# Predicted effects of mutations in a minibinder against NADH-quinone oxidoreductase

## Target and binding site

The target was NADH-quinone oxidoreductase from the Terrabacteria group, possibly a single domain of it. Enzymes of this family pass electrons from NADH to quinones. All structures were computer models, and every effect on binding was predicted by scoring those modelled interfaces, not measured.

Target sequence: MGIERERLLETMYELRELGFDRLTMVTAVDRGEYFVLVYRLKSRTLSAGLFVKTKVPRDETQVASVYEVWPAADWQEREVFDLFGIEFLGHPDLRRILLPEEWVGHPLRKDYSDPRVIRRPDYT

The site combined three kinds of surface. Strands supplied M25, T27, V29, V36, V38, R40, K42 and F51. Helices supplied W75, Q76, E79, L83 and F84. Loops added R31, L98, L99, P100, W103, P107, L108 and D114. The surface was therefore largely nonpolar, with basic residues along the strands and an acidic one, E79, on a helix.

The binder was a 65-residue minibinder with three helices.

Starting sequence: SSAELNRRFIEILRKYLERIGEAAEKIEDYSKLKREVKKAVSEMESELRKLGFRVKFGWEHLLNQ

This is the structural model for those sequences.
């Protein structure tokens, strides 16, 4: 299920009301000009699962947090922020969780370049 | 060799988390997705442990339900 990011939070509230009471996974993929966020929802009452996907522009890497819908999003949104630099607006404590606070950059971005990271030579 | 350890840590994260993200985008069968993610996480933790790192992701606990 693909959703425009501007309608993500509203749609997630609607899915919660339909009986999707669990958020089981939040992850992302870097597609160059945009990221794809992938959410996995589960409903025990409907015996159903749903993938919700949204695109986030690389040059405006912001999306509404779904923490208020499912608190389980807390750490998973922080992990995505830490690795991809996607900001989750409204998250109560959006800060690095995997890398040290002083770490520069977001290593799962395709354009990531850390001056402390030495590139592998082509001949090896 | 702090810089080399950081480089190897990042290489391992990219390898496995890109694989997990690709699987999550493409696989619609949740049982298959869980198996692929569990396998990738197990391999990643093994490689990280060899470097002395212990990393846990928030979604790992949800995959064991």
């Amino acid at each position: 299920m693909g959703i425009e990011r501007e309608r993500l939070l509203e749609t997630m509230y609607e899915l919660r009301e339909l009986g999707f009471d669990r958020l089981t996974m939040v992850t992302a993929v870097d597609r160059g000009e945009y990221f794809v966020l992938v959410y996995r929802l589960k409903s025990r009452t409907l015996s159903a699962g749903l993938f919700v996907k949204t695109k986030v522009p690389r040059d405006e890497t912001q999306v509404a947090s779904v923490y208020e819908v499912w608190p389980a999003a807390d750490w998973q949104e922080r992990e995505v922020f830490d690795l991809f630099g996607i900001e989750f607006l409204g998250h109560p404590d959006l800060r690095r969780i995997l890398l040290p606070e002083e770490w520069v950059g977001h290593p799962l971005r395709k354009d990531y370049s850390d001056p402390r990271v030495i590139r592998r030579p082509d001949y090896t | 060799s702090s810089a080399e350890l950081n480089r190897r840590f990042i290489e391992i994260l990219r390898k496995y988390l890109e694989r997990i993200g690709e699987a999550a985008e493409k696989i619609e069968d949740y049982s298959k997705l869980k198996r692929e993610v569990k396998k990738a996480v197990s391999e990643m933790e093994s490689e990280l442990r060899k470097l002395g790192f212990r990393v846990k992701f928030g979604w790992e606990h949800l995959l064991n339900q």

In the starting model, helix 1 made most of the contacts. Its F9, I10, R14 and L17 met the target loops around L99, W103, P107 and L108, while E22 and E25 paired with R31. Helix 2 placed Y30, L33 and V37 against R40, F51 and M25. F57, in the loop before helix 3, touched E79 and L98. Helix 3 added G58, W59 and L62, and Q65 followed at the chain end. This design was the first baseline.

## A3->P and R7->E

Both mutations were in helix 1. A3 had no steady contact with the target, whereas R7 lay against V117 and I118 near the end of the target chain.

The pair was predicted to be tolerated, with a ranking about equal to the baseline, which was kept. P3 made only a slight contact with the target's R116, and E7 had no lasting partner. The contacts lost by R7 probably contributed little in this model.

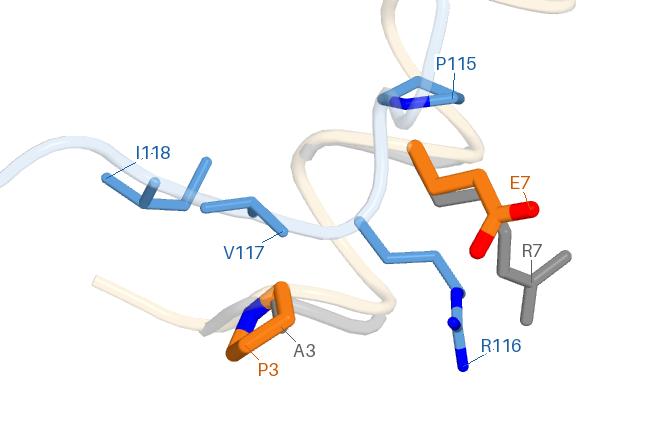
Close-up of R7->E and A3->P with target residues P115, R116, V117 and I118; the old side chains are gray, the new ones orange and the target residues blue. Dashes in these pictures mark polar contacts in a single prediction; only those that persist from model to model count as bonds in the text.

## G58->K and Q65->E

G58 opened helix 3, where its backbone hydrogen-bonded to the target's E79. Q65, the last residue of the binder, hydrogen-bonded to the target's R22.

Together these mutations were predicted to be damaging, and the baseline did not change. The model gave no reliable placement for either new residue, so no contacts could be compared. A long lysine side chain may have been too large for the space occupied by glycine, but this design could not separate the two mutations.

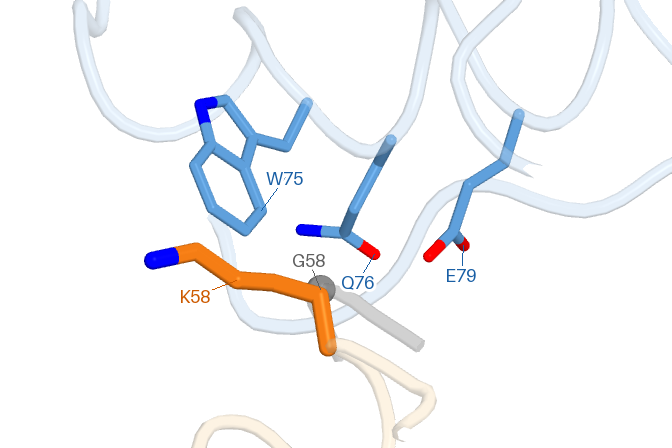
Close-up of G58->K with target residues W75, Q76 and E79.

## N6->I and E22->Q

N6, near the start of helix 1, touched the target's W103. E22, farther along the same helix, formed a salt bridge with the target's R31.

The pair was predicted to be advantageous, and the design became the new baseline. I6 reached P100 as well as W103, while Q22 made only light contact with V29 and R31. The binder's R7 also gained contacts, touching W103 and forming a salt bridge with D114, although Q65 lost its hydrogen bond to R22. A nonpolar side chain plausibly suited the P100 and W103 surface better than asparagine did. The separate effect of E22->Q remained unknown.

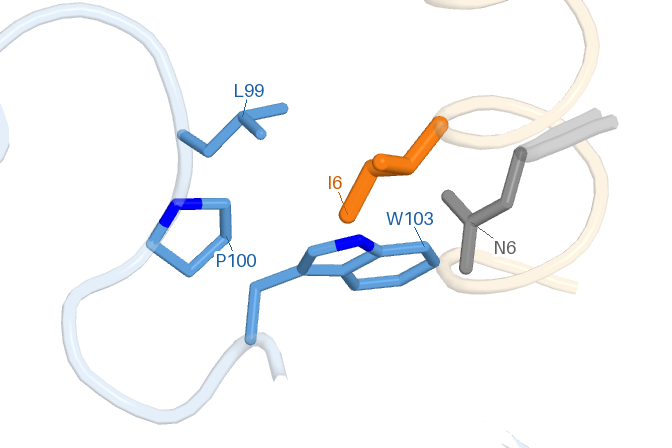
Close-up of N6->I with target residues L99, P100 and W103.

## Q65->E

This mutation, seen earlier beside G58->K, was now modelled alone. In the current baseline, Q65 made only a marginal contact with the target's R22.

The single change was predicted to be advantageous and was carried forward. E65 formed salt bridges with R22 and K42. The likely reason was charge: an acidic side chain suited this basic edge of the target better than a neutral one.

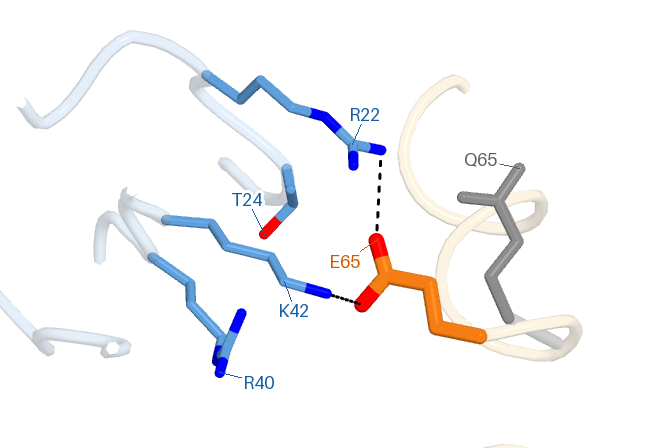
Close-up of Q65->E with target residues R22, T24, R40 and K42.

## L17->Y and G21->A

Both residues were in the middle of helix 1. L17 rested against the target's L108, and G21 came close to T27, A28 and V29 without substantial contact.

The two mutations together were predicted to be advantageous, and this design became the baseline. Y17 hydrogen-bonded to T27 and E79 and also contacted E79, L83, F84 and L108. A21 made a firmer contact with T27. Elsewhere, Q22 gained V29, A24 gained M25 and L62 gained R40, while R14 lost its contact with P107 and E65 its salt bridge with K42. Tyrosine probably suited this mixed surface because it offers both an aromatic ring and a polar hydroxyl, but the share due to G21->A was not isolated.

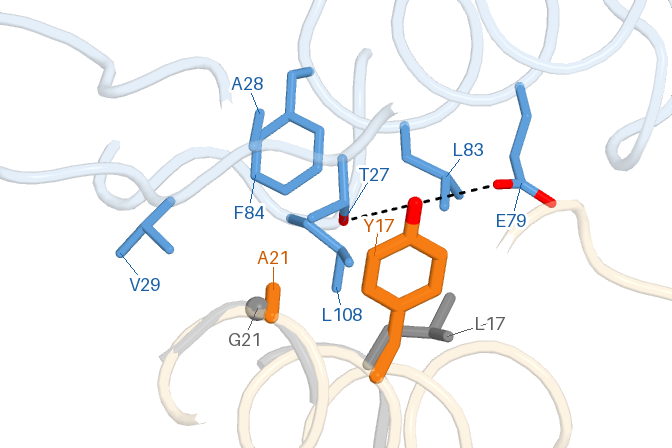
Close-up of L17->Y and G21->A with target residues T27, A28, V29, E79, L83, F84 and L108.

## L62->V

L62, in helix 3, lay against the target's R40 in the current baseline.

Its replacement by valine was predicted to be strongly damaging, and the baseline was retained. V62 could not be placed with confidence. Valine is smaller and may have filled the space less well, yet the single contact seen for L62 does not explain so large an effect.

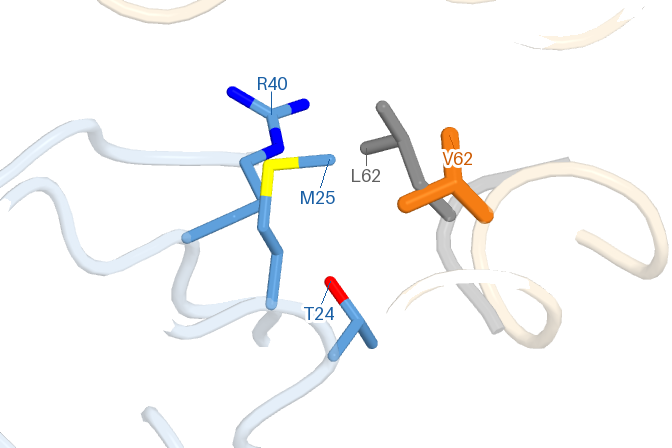
Close-up of L62->V with target residues T24, M25 and R40.

## I10->V and Q22->Y

I10 sat in helix 1 against the target's L99, W103 and P107. Q22, three turns farther along, touched V29.

The combination was predicted to be strongly damaging, so neither mutation was kept. V10 still met W103 and P107 but no longer reached L99. Y22 moved from V29 to R31. Losses also appeared elsewhere: R7 left W103, Y17 lost its hydrogen bond to E79, and E25 lost V36. The smaller valine plausibly covered less of the nonpolar loop surface, though Q22->Y may have caused part or most of the loss.

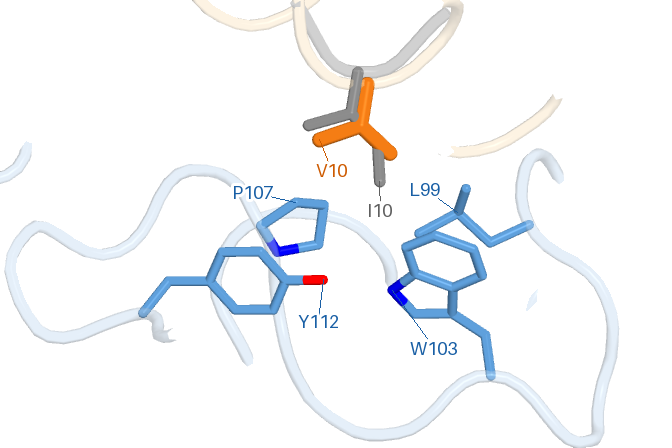
Close-up of I10->V with target residues L99, W103, P107 and Y112.

## L33->F and E65->A

L33, in helix 2, contacted the target's F51. In this baseline model, E65 formed a salt bridge with R40, hydrogen-bonded to T24 and also interacted with K42.

The pair was predicted to be strongly damaging and was not adopted. Neither F33 nor A65 had a dependable position in the model. Alanine removed the negative charge that had faced R40 and K42, which may account for some of the effect. The contribution of the bulkier F33 could not be distinguished.

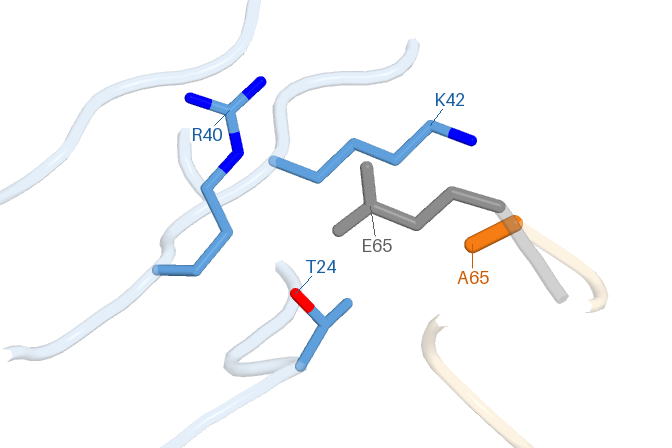
Close-up of E65->A with target residues T24, R40 and K42.

## I10->F

Position 10 was changed again, this time alone. The baseline I10 still lay against the target's L99, W103 and P107.

Phenylalanine here was predicted to be strongly damaging, leaving the baseline as it was. The pose was too uncertain to show which contacts F10 made or lost. One plausible reading is that the larger aromatic ring did not fit the space that isoleucine filled.

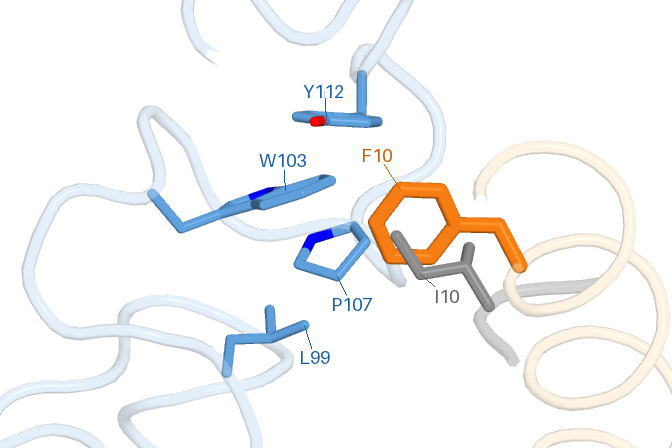
Close-up of I10->F with target residues L99, W103, P107 and Y112.

## G58->K

This mutation had first appeared with Q65->E and was now modelled alone on the improved baseline. G58 retained its backbone hydrogen bond to the target's E79.

The change was predicted to be strongly damaging and was not carried forward. The model again gave no trustworthy position for K58. Lysine's positive charge might have been expected to favor E79, so the size of the side chain was the likelier problem. With Q65->E advantageous by itself, the result also suggested that G58->K caused the earlier pair's loss, although the baselines differed.

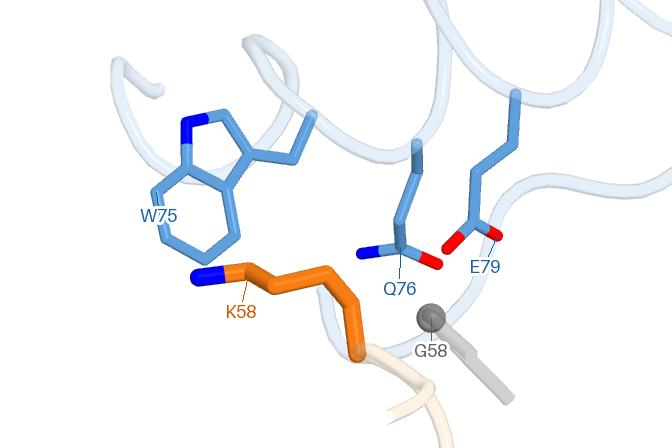
Close-up of G58->K with target residues W75, Q76 and E79.

## A21->S and W59->F

A21, in helix 1, touched the target's T27. W59, in helix 3, lay against M25.

Together the mutations were predicted to be advantageous, and the design became the new baseline. S21 kept T27 and added a side-chain hydrogen bond to the backbone of A28. F59 kept M25. The binder's L13 also gained L83, and L62 gained M25. Serine's small polar side chain offered a plausible reason for part of the improvement, but the two mutations were never separated.

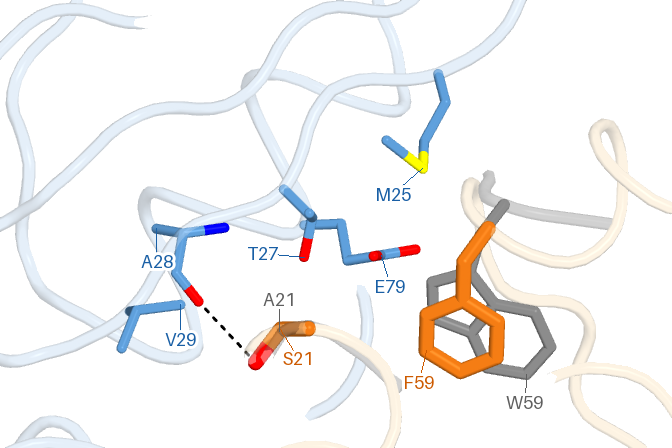
Close-up of A21->S and W59->F with target residues M25, T27, A28, V29 and E79.

## Y17->F and G58->Y

Y17 hydrogen-bonded to the target's T27 and E79 and contacted L83, F84 and L108. G58 still made its backbone hydrogen bond to E79.

The pair was predicted to be strongly damaging, and the baseline stood. Neither new residue could be located reliably. Phenylalanine lacks the hydroxyl of tyrosine, while Y58 introduced a large side chain in place of glycine. Either change could have contributed.

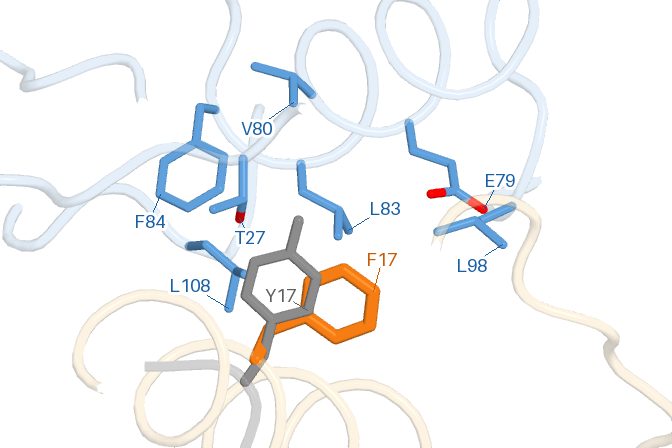
Close-up of Y17->F with target residues T27, E79, V80, L83, F84, L98 and L108.

## I6->Q and E65->Q

I6 met the target's P100 and W103 from helix 1. At the chain end, E65 formed a salt bridge with R40, hydrogen-bonded to T24 and contacted K42.

These mutations together were predicted to be damaging and were not kept. Q6 still touched P100 and W103, but Q65 now hydrogen-bonded to R22 and contacted T24, without the salt bridge to R40. R7 also lost its salt bridge with D114, and L13 lost L83. New contacts from E18, S21 and A24 did not offset the change. Loss of the negative charge at position 65 was a likely factor, though not an isolated one.

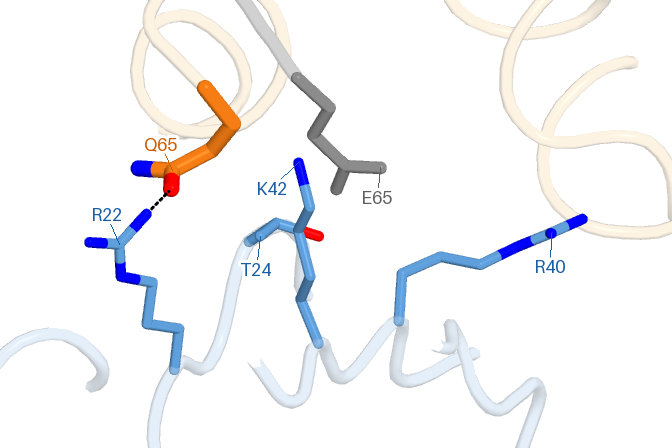
Close-up of E65->Q with target residues R22, T24, R40 and K42.

## I10->V and G58->A

I10 again covered the target's L99, W103 and P107, and the backbone of G58 hydrogen-bonded to E79.

The double mutation was predicted to be damaging, and the baseline was unchanged. V10 kept only P107. A58 preserved the backbone hydrogen bond and even added contacts with M25 and Q76. The reduced contact of the smaller valine was therefore the more visible explanation, but a cost from A58 could not be excluded.

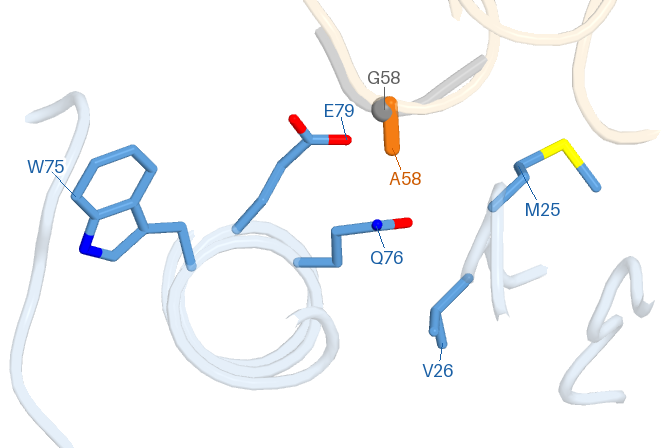
Close-up of G58->A with target residues M25, V26, W75, Q76 and E79.

## Q22->L and F57->N

Q22 touched the target's V29 from helix 1. F57, in the loop before helix 3, lay against E79 and L98.

This pair was predicted to be strongly damaging and was set aside. No firm placement emerged for L22 or N57. Asparagine is smaller and more polar than phenylalanine, so it probably suited the nonpolar L98 less well, but the effect of Q22->L was not separated.

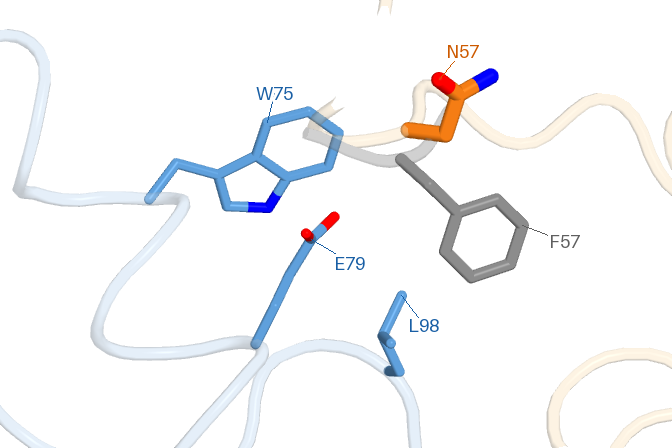
Close-up of F57->N with target residues W75, E79 and L98.

## I6->Q and Y17->M

I6 contacted the target's P100 and W103. Y17 joined hydrogen bonds to T27 and E79 with contacts to L83, F84 and L108.

The combination was predicted to be strongly damaging, so the baseline was retained. The model did not resolve a confident position for Q6 or M17. Methionine is nonpolar but has neither tyrosine's hydroxyl nor its aromatic ring, which may explain part of the loss.

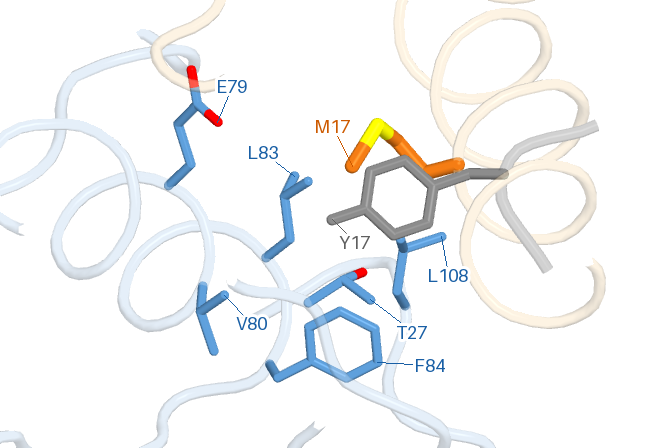
Close-up of Y17->M with target residues T27, E79, V80, L83, F84 and L108.

## Best design

The best design overall was the one that gained A21->S and W59->F. Relative to the start, it carried N6->I, L17->Y, G21->S, E22->Q, W59->F and Q65->E, and it was predicted to be strongly advantageous over that starting design.

Final sequence: SSAELIRRFIEILRKYYERISQAAEKIEDYSKLKREVKKAVSEMESELRKLGFRVKFGFEHLLNE

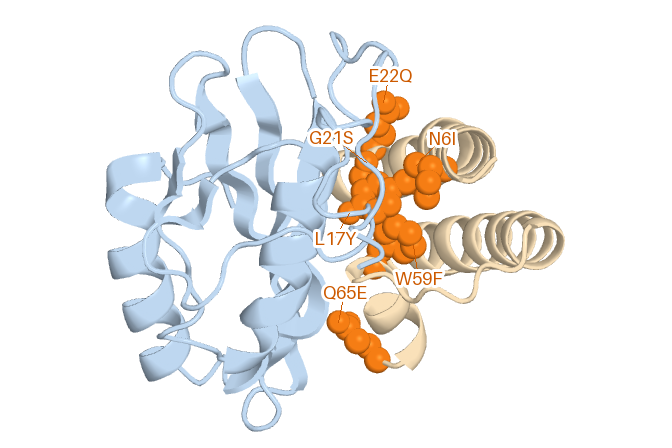
The whole final complex, with the target in pale blue, the binder in pale orange and the side chains that differ from the start as orange spheres.

## What this target wants from a binder

The predictions favored a helix 1 that covers the target's loops with nonpolar side chains and turns polar where the surface does. Position 10 was best served by isoleucine: phenylalanine alone was strongly damaging, and valine appeared only in losing pairs. Isoleucine was also favored at position 6, beside P100 and W103, although every test there involved a second mutation.

Position 17 favored tyrosine, which combined hydrogen bonds to T27 and E79 with contacts to L83, F84 and L108. Phenylalanine and methionine both appeared in strongly damaging pairs, so their individual costs remain uncertain. Position 21 accepted small residues, with alanine and then serine present in improved designs. Glutamine at position 22 was part of an improvement, while tyrosine and leucine there occurred only in losing pairs.

At the start of helix 3, glycine was the safest choice at position 58. Lysine was strongly damaging alone, and tyrosine and alanine fared poorly in combinations. Leucine was clearly preferred to valine at position 62. Position 59 accepted phenylalanine in place of tryptophan, with contact to M25 maintained. The evidence for keeping L33 and F57 was weaker, since each was changed only alongside another residue.

An acidic residue at position 65 was favored near R22, R40 and K42. Glutamate improved on glutamine when tested alone, and both later neutral replacements belonged to losing pairs. R7 deserves a caution: its change to glutamate was tolerated early, before the salt bridge with D114 appeared, and was not tested again afterward.

Overall, the predictions favor nonpolar contacts of the right size along the loops, a tyrosine facing E79, and negative charge beside the basic strands. They advise against bulk at position 58, resizing I10 or L62, and neutralizing E65.